Fitting an antibody to a charged patch on a B5 domain

A protein surface that mixes acidic and basic side chains poses an awkward chemical problem. A charge placed on the binder to attract one residue can repel its neighbour, and every polar group that gets buried needs a partner to replace the water it loses. The site here is such a surface, on the B5 domain of the phenylalanine--tRNA ligase beta subunit from Anaeromyxobacter dehalogenans.

The target sequence: VASPEVRMRWDRPAQVLGMPVSREDARRILLSLGFEERASDGDAVSFGVPSWRVDVSIEEDLVEEIVRTLGYDAIPE

The starting binder, an antibody Fv: VH: QITLKESGPTLVKPTQTLTLTCTFSGFSLSTPGVDISWIRQPPGKALEWLALIWHKNVKVNNPSLKSRLTVTKDTSKNQVVLTMTNMDPVDTATYYCARTHLTEDDHYWGQGTLVTVSS VL: DIQMTQSPSSLSTSVGDRVTITCRASQGIDSSLAWYQQKPGKAPKLLIYEANKLQSGVASRFSGSGSGTDFTFTISSLQPEDVATYFCQQRYDYPRTFGQGTKLEIK

The predicted pose of the binder on its target:
């Protein structure tokens, strides 16, 4: 049985944070947290959600994980 | 002070496996946001990024080299190791290891080591 | 892969001249672009990161601009010690890729 998936637009983290977020950074952060990269269609990507992350079900949940890893030092004042 | 240094053989025969070690000091690979990359430069040609290993154990290889690359780390020895299989004369290059940080404003490179692949 | 096309491939000009080098990405990379200087026999040295931010300890005559796909690197007044090859690199997506380089010489 396939893990649940959450689709995230690649430009969404930068839009929410008001600062640049490369696909490289978004990808490696989510991979490091146990998410699995699935399909991509140029502008968006789907990630498989690890079974212990019942708190992740929408795009904003993935963006929140990225923000937390980047830390406050990387966020514009 | 942050330093990195590449070590390993300088001459490899075709089909052999190359093993290069990056030994670093002044930081830990456990430092948040840090990665170690391997980059090579054939004589007179452009730089080519090979692989990285990130502090959270994410490893990424350049897909153009398929499954030829393996990157591993030994945190207790402050070392990152690149293994590259099935060497060919076109792989002759200077190999560098370099540290980058997720949000940092500086980069650190080793001096590089020339690896020649010939009979 | 994101291809980085750099121009010109070589440039010969005089001390004091303004130097402009361009780099074009095959897709949008926001501002995730770096500029490096490489002198013969040496490892590359980072000059500019995130398209327009000057690395600590780098002379103010160096600058960068652009976003998206088109980027420019500028030396406002060329000095003899600036003879080198200059490379752009994108760090937007894997694999990280470099431009082919611009060899800068003094007449």

Binder residues carry a VH or VL label and are numbered sequentially along each chain; unlabelled residues belong to the target. All structures and changes in binding are computed, and none has been checked by measurement.

In the starting model, VH D35 forms a salt bridge with R28, VL D93 with R27 and VL R96 with E24. A script picks the swaps, and each mutant is built on and compared with the best design so far, the incumbent.

Q: VH V58 rests against R28, L31 and S32 of the target. Should VH V58Y go into the affinity-maturation round?

A: Optional; predicted binding seems unaffected, and the incumbent stays. The mutant has no reliable pose, so how the larger ring would sit is unknown.

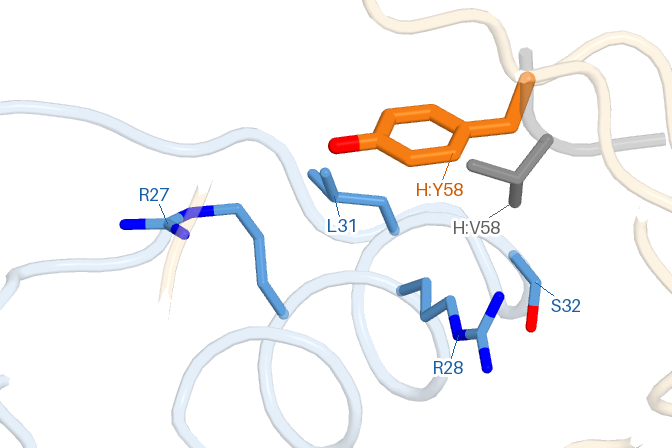
VH V58Y, with the old side chain in gray, the new one in orange and target residues R27, R28, L31 and S32 in blue. The close-ups each come from a single predicted structure, whose polar contacts are dashed; some don't hold up in repeat predictions, and the text doesn't count them.

Q: VH L52 grazes E24 and R28, VH W54 lies across R28, I29 and S32, and VL Y94 leans on E24. How does VH L52Y/W54F with VL Y94H rate as a modification?

A: Harmful to predicted binding, most likely. The model cannot place this mutant with confidence. Shrinking the broad tryptophan ring may cost packing, but any of the swaps could be responsible.

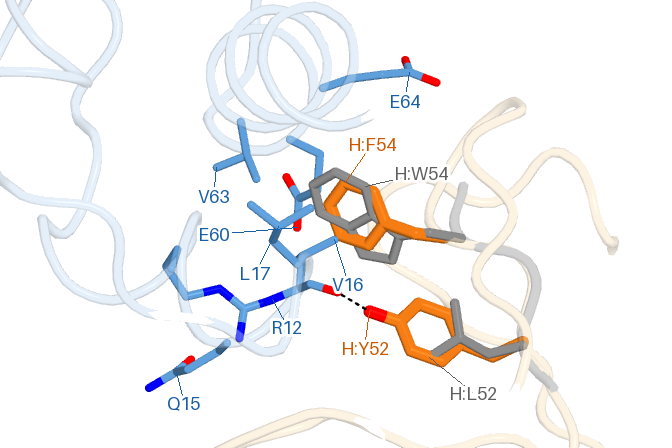
VH L52Y/W54F, with the old binder laid onto the new pose, near target R12, Q15, V16, L17, E60, V63 and E64.

Q: VH V58 touches R28, L31 and the target's S32, VH T103 meets A74, and VL S32 only brushes S22. How does VH V58L/T103L with VL S32Y affect recognition?

A: Recognition is predicted to suffer. Every swap adds bulk, so crowding is plausible, though there is no dependable pose to show it.

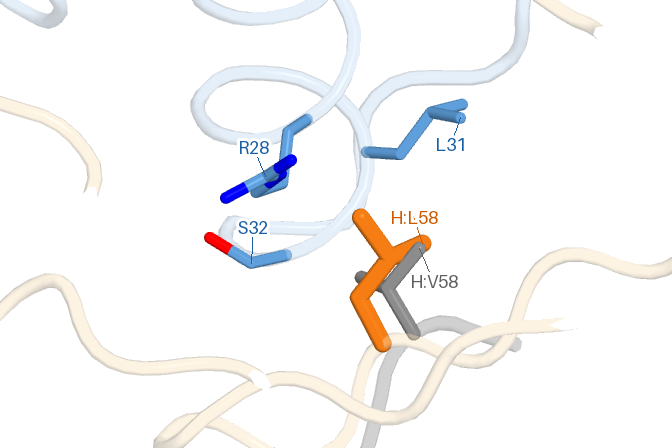
VH V58L beside target R28, L31 and S32.

Q: VH L102 sits against D25 and L70, VH V58 against R28, L31 and S32, and VL Y94 against E24. Plainly, does VH V58L/L102I with VL Y94T help or harm?

A: It harms, by the prediction, and the pose is too uncertain to say why. This mutant shares VH V58L with the previous one, which makes that leucine a suspect, though it never appears alone.

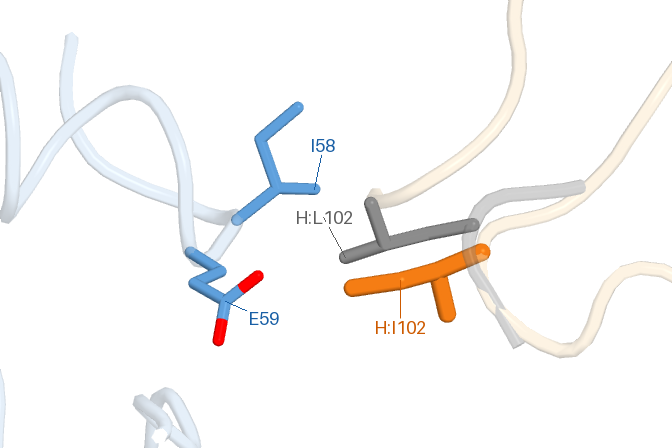
VH L102I, with the old binder laid onto the new pose, near target I58 and E59.

Q: VH D35 pairs with R28 but lies near the like-charged E24, VL S32 skims S22, and VL Y94 rests on E24. What happens if I introduce VH D35E with VL S32I/Y94S?

A: Predicted binding increases, and this mutant becomes the incumbent. VH E35 keeps the salt bridge without the close approach to E24, VL I32 packs against P20 and S22, and VL S94 hydrogen-bonds to E24. A nonpolar side chain suits a proline ring and a hydroxyl suits a carboxylate, but this result cannot divide the credit.

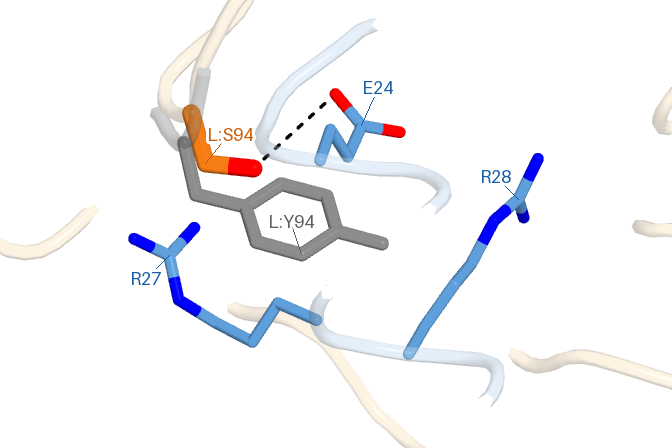
VL Y94S with target E24, R27 and R28.

Q: VH T31 has no lasting target contact, while VL S94 hydrogen-bonds to E24. Should VH T31H with VL S94K go into the maturation round?

A: No; it seems to undermine predicted binding severely, and no trustworthy pose emerges. Lysine looks like a natural partner for E24, but it is long, and R27 and R28 are nearby. Repulsion or crowding is possible, as is a cost from the histidine.

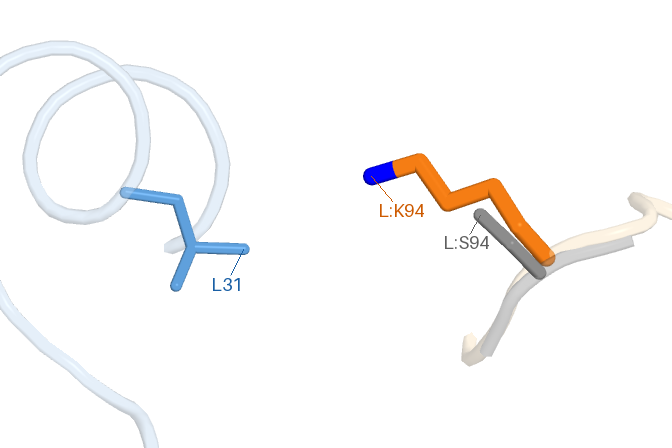
VL S94K, with the old binder laid onto the new pose, near target L31.

Q: VL I32 nestles against P20 and S22. How does the reversion VL I32S rate?

A: Very harmful, most likely: predicted binding falls sharply and the pose becomes uncertain. Because this swap comes alone, it shows that the incumbent depends on the isoleucine, presumably for nonpolar packing that a small, polar serine cannot supply.

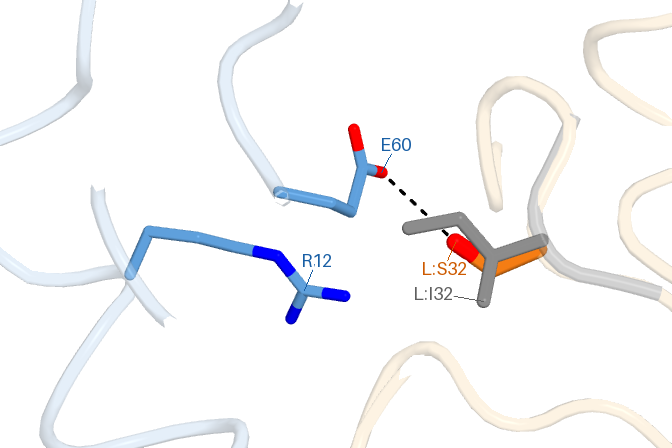
VL I32S, with the old binder laid onto the new pose, near target R12 and E60.

Q: VH P32 touches Y72, and VL D30 just reaches P20. What does VH P32Y with VL D30Y do to recognition?

A: Modelled recognition improves, and both swaps join the incumbent. VH Y32 hydrogen-bonds to the backbone of T69, while VL Y30 hydrogen-bonds to D11 and lies against P20. Tyrosine offers both a packing surface and a hydroxyl, and removing an acid near D11 may also help. Either swap could carry the gain.

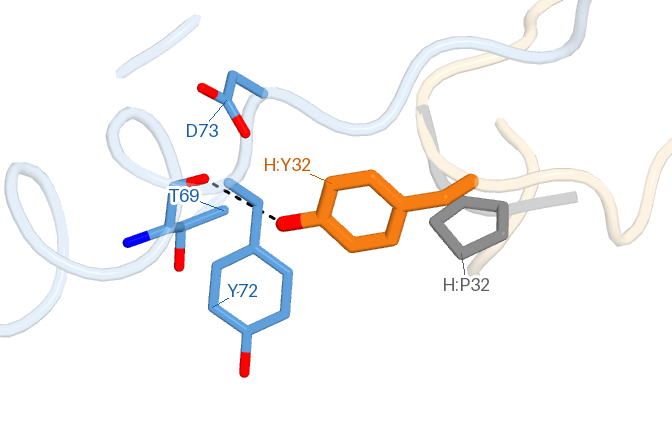
VH P32Y with target T69, Y72 and D73.

Q: VH E35 forms a salt bridge with R28. Plainly, does going back with VH E35D help or harm?

A: It helps predicted binding, so aspartate returns to the incumbent. The salt bridge persists, and VH T103 regains its contact with A74. The shorter acid may let the surrounding loops settle more closely. It also suggests that the earlier gain involving VH D35E came from the accompanying VL swaps.

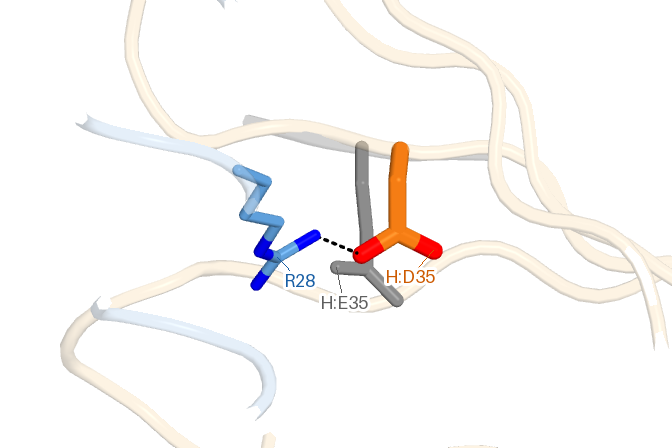
VH E35D beside target R28.

Q: VH T103 touches A74, and VL Y30 now rests on A14 and P20 while hydrogen-bonding to D11. What happens if I introduce VH T103G with VL Y30S?

A: Predicted binding stays put, and so does the incumbent. VL S30 hardly reaches P20, but the backbone of VH G103 hydrogen-bonds to D25, VH L102 picks up I29, and VL E50 meets P20. These gains may offset the lost contacts.

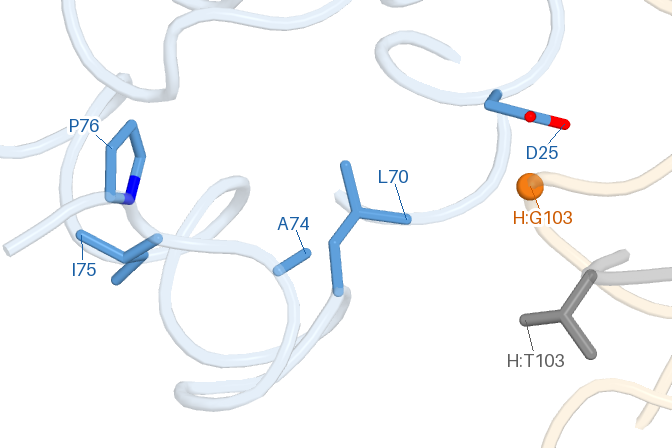
VH T103G with target D25, L70, A74, I75 and P76.

Q: VL Y30 engages D11, A14 and P20, and VL I32 covers P20 and S22. Should VL Y30S/I32Y go into the maturation round?

A: Probably not; it seems to weaken predicted binding, though with some doubt. VL Y32 packs along P20, V21 and S22 and hydrogen-bonds to the backbone of P20 and S22. However, VL S30 keeps only a glancing touch on P20, VL Y92 loses a hydrogen bond to R23, and the VH contacts with T69 and A74 disappear. A richer local fit may come at the expense of the wider interface.

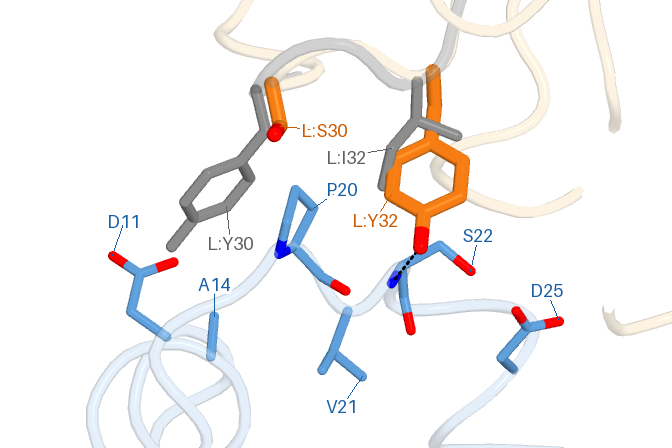
VL Y30S/I32Y with target D11, A14, P20, V21, S22 and D25.

Q: VL I32 sits on P20 and S22. VL Y92 lies against S22 and R23, hydrogen-bonds to R23, and pairs backbone to backbone with R23 and E24. How does VL I32Y/Y92E rate?

A: Very harmful to predicted binding, most likely. VL E92 keeps the backbone pairing and adds a salt bridge to R23, and VL Y32 again spans P20 to S22. Elsewhere, VH T103 trades A74 for a backbone hydrogen bond to D25, VH W54 loses I29, VH V58 loses R28, and VH E104 approaches the like-charged E77. Together the swaps may shift the binder enough to loosen VH packing.

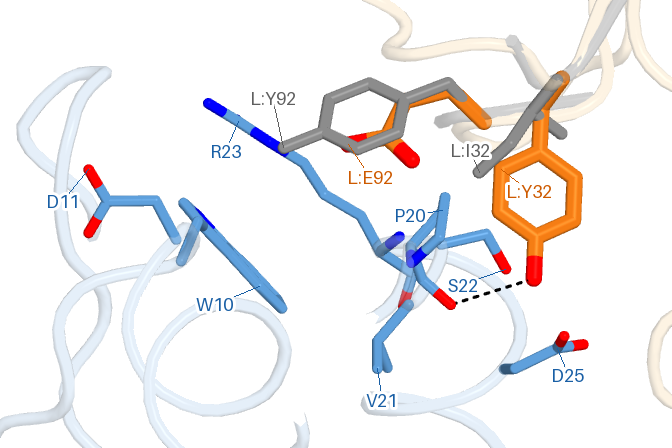
VL I32Y/Y92E with target W10, D11, P20, V21, S22, R23 and D25.

Q: VH D35 pairs with R28, and VL I32 contacts P20 and S22. How does VH D35E with VL I32F affect recognition?

A: Computed recognition suffers. The salt bridge survives, VL F32 adds V21 and VH L52 meets R28, but VH Y32 leaves T69 and VH V58 leaves R28. Glutamate has already fared worse than aspartate here, so the phenylalanine need not be to blame.

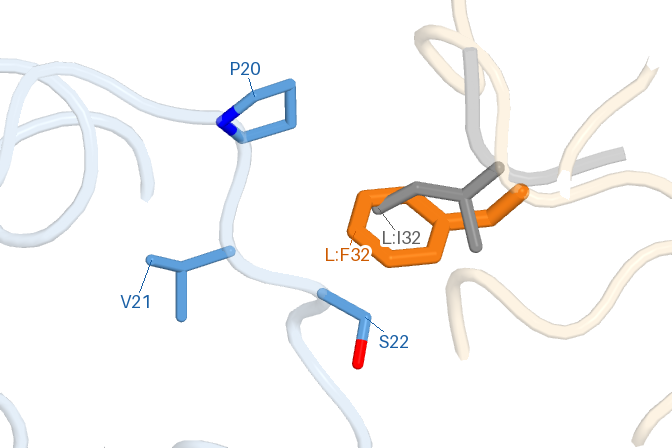
VL I32F with target P20, V21 and S22.

Q: VH Y32 rests on T69, while VL D93 touches R23 and forms a salt bridge with R27. Plainly, does VH Y32L with VL D93E help or harm?

A: It probably harms predicted binding, so the incumbent holds. VH L32 moves onto D73 and E77, VH G33, H55 and K56 also engage D73, and VL E93 bridges both R23 and R27. These contacts look attractive and do not explain the result.

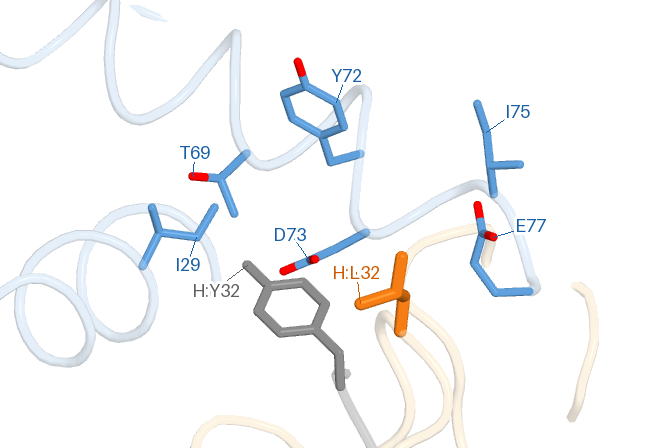
VH Y32L with target I29, T69, Y72, D73, I75 and E77.

Q: VH H55 makes no consistent contact, while VL R96 forms a salt bridge with E24 close to the like-charged R28. What happens if I introduce VH H55F with VL R96N?

A: Binding is expected to stay about level, and neither swap is kept. VH F55 remains unengaged, VL N96 hydrogen-bonds to E24, and the VH contacts with T69 and A74 lapse. Relief from repulsion by R28 may balance these losses and that of the salt bridge.

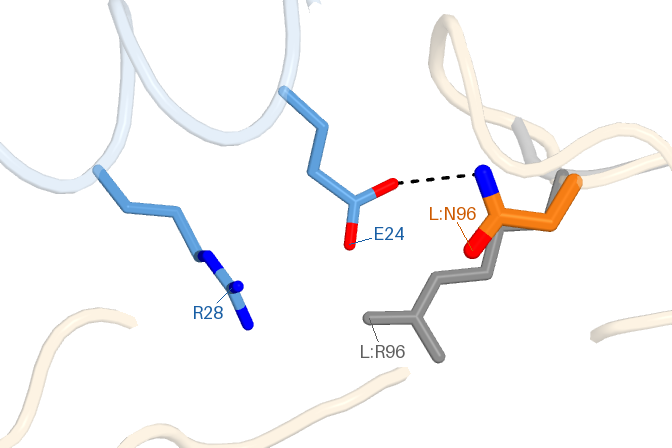
VL R96N with target E24 and R28.

The best design overall carries VH P32Y and VL D30Y/S32I/Y94S, with VH D35 back as it began. Its predicted binding is far better than that of the starting antibody, and its modelled interface is moderately confident.

Its sequence: VH: QITLKESGPTLVKPTQTLTLTCTFSGFSLSTYGVDISWIRQPPGKALEWLALIWHKNVKVNNPSLKSRLTVTKDTSKNQVVLTMTNMDPVDTATYYCARTHLTEDDHYWGQGTLVTVSS VL: DIQMTQSPSSLSTSVGDRVTITCRASQGIYSILAWYQQKPGKAPKLLIYEANKLQSGVASRFSGSGSGTDFTFTISSLQPEDVATYFCQQRYDSPRTFGQGTKLEIK

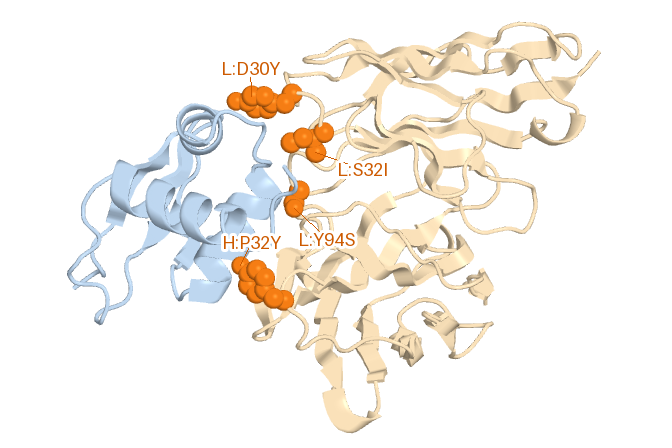
The whole final complex, with the target in pale blue, the binder in pale orange and the side chains that differ from the start as orange spheres.

So what does this target want? At the charged centre, the predictions favor a short acid at VH 35 facing R28. The best design also has an acid at VL 93 for R27 and hydrogen-bond donors for E24: a small serine at VL 94 and an arginine at VL 96, whose charge may be dispensable. VH W54 and V58 pack on the helix from R28 to S32, while VL Y92 holds the backbone of R23 and E24.

Around that centre, the clearest preference is for a branched, nonpolar isoleucine at VL 32 against P20 and S22. Tyrosines at VH 32 and VL 30 are favored as a pair, reaching T69 and the patch around D11 and P20 respectively.

The predictions argue directly against serine at VL 32 and glutamate at VH 35. Aromatics at VL 32, lysine at VL 94, glutamate at VL 92 and leucine at VH 58 appear only in combinations that rank lower, or probably so, and deserve caution. Throughout, an extra salt bridge or hydrogen bond is no guarantee of better predicted binding, especially when packing elsewhere loosens.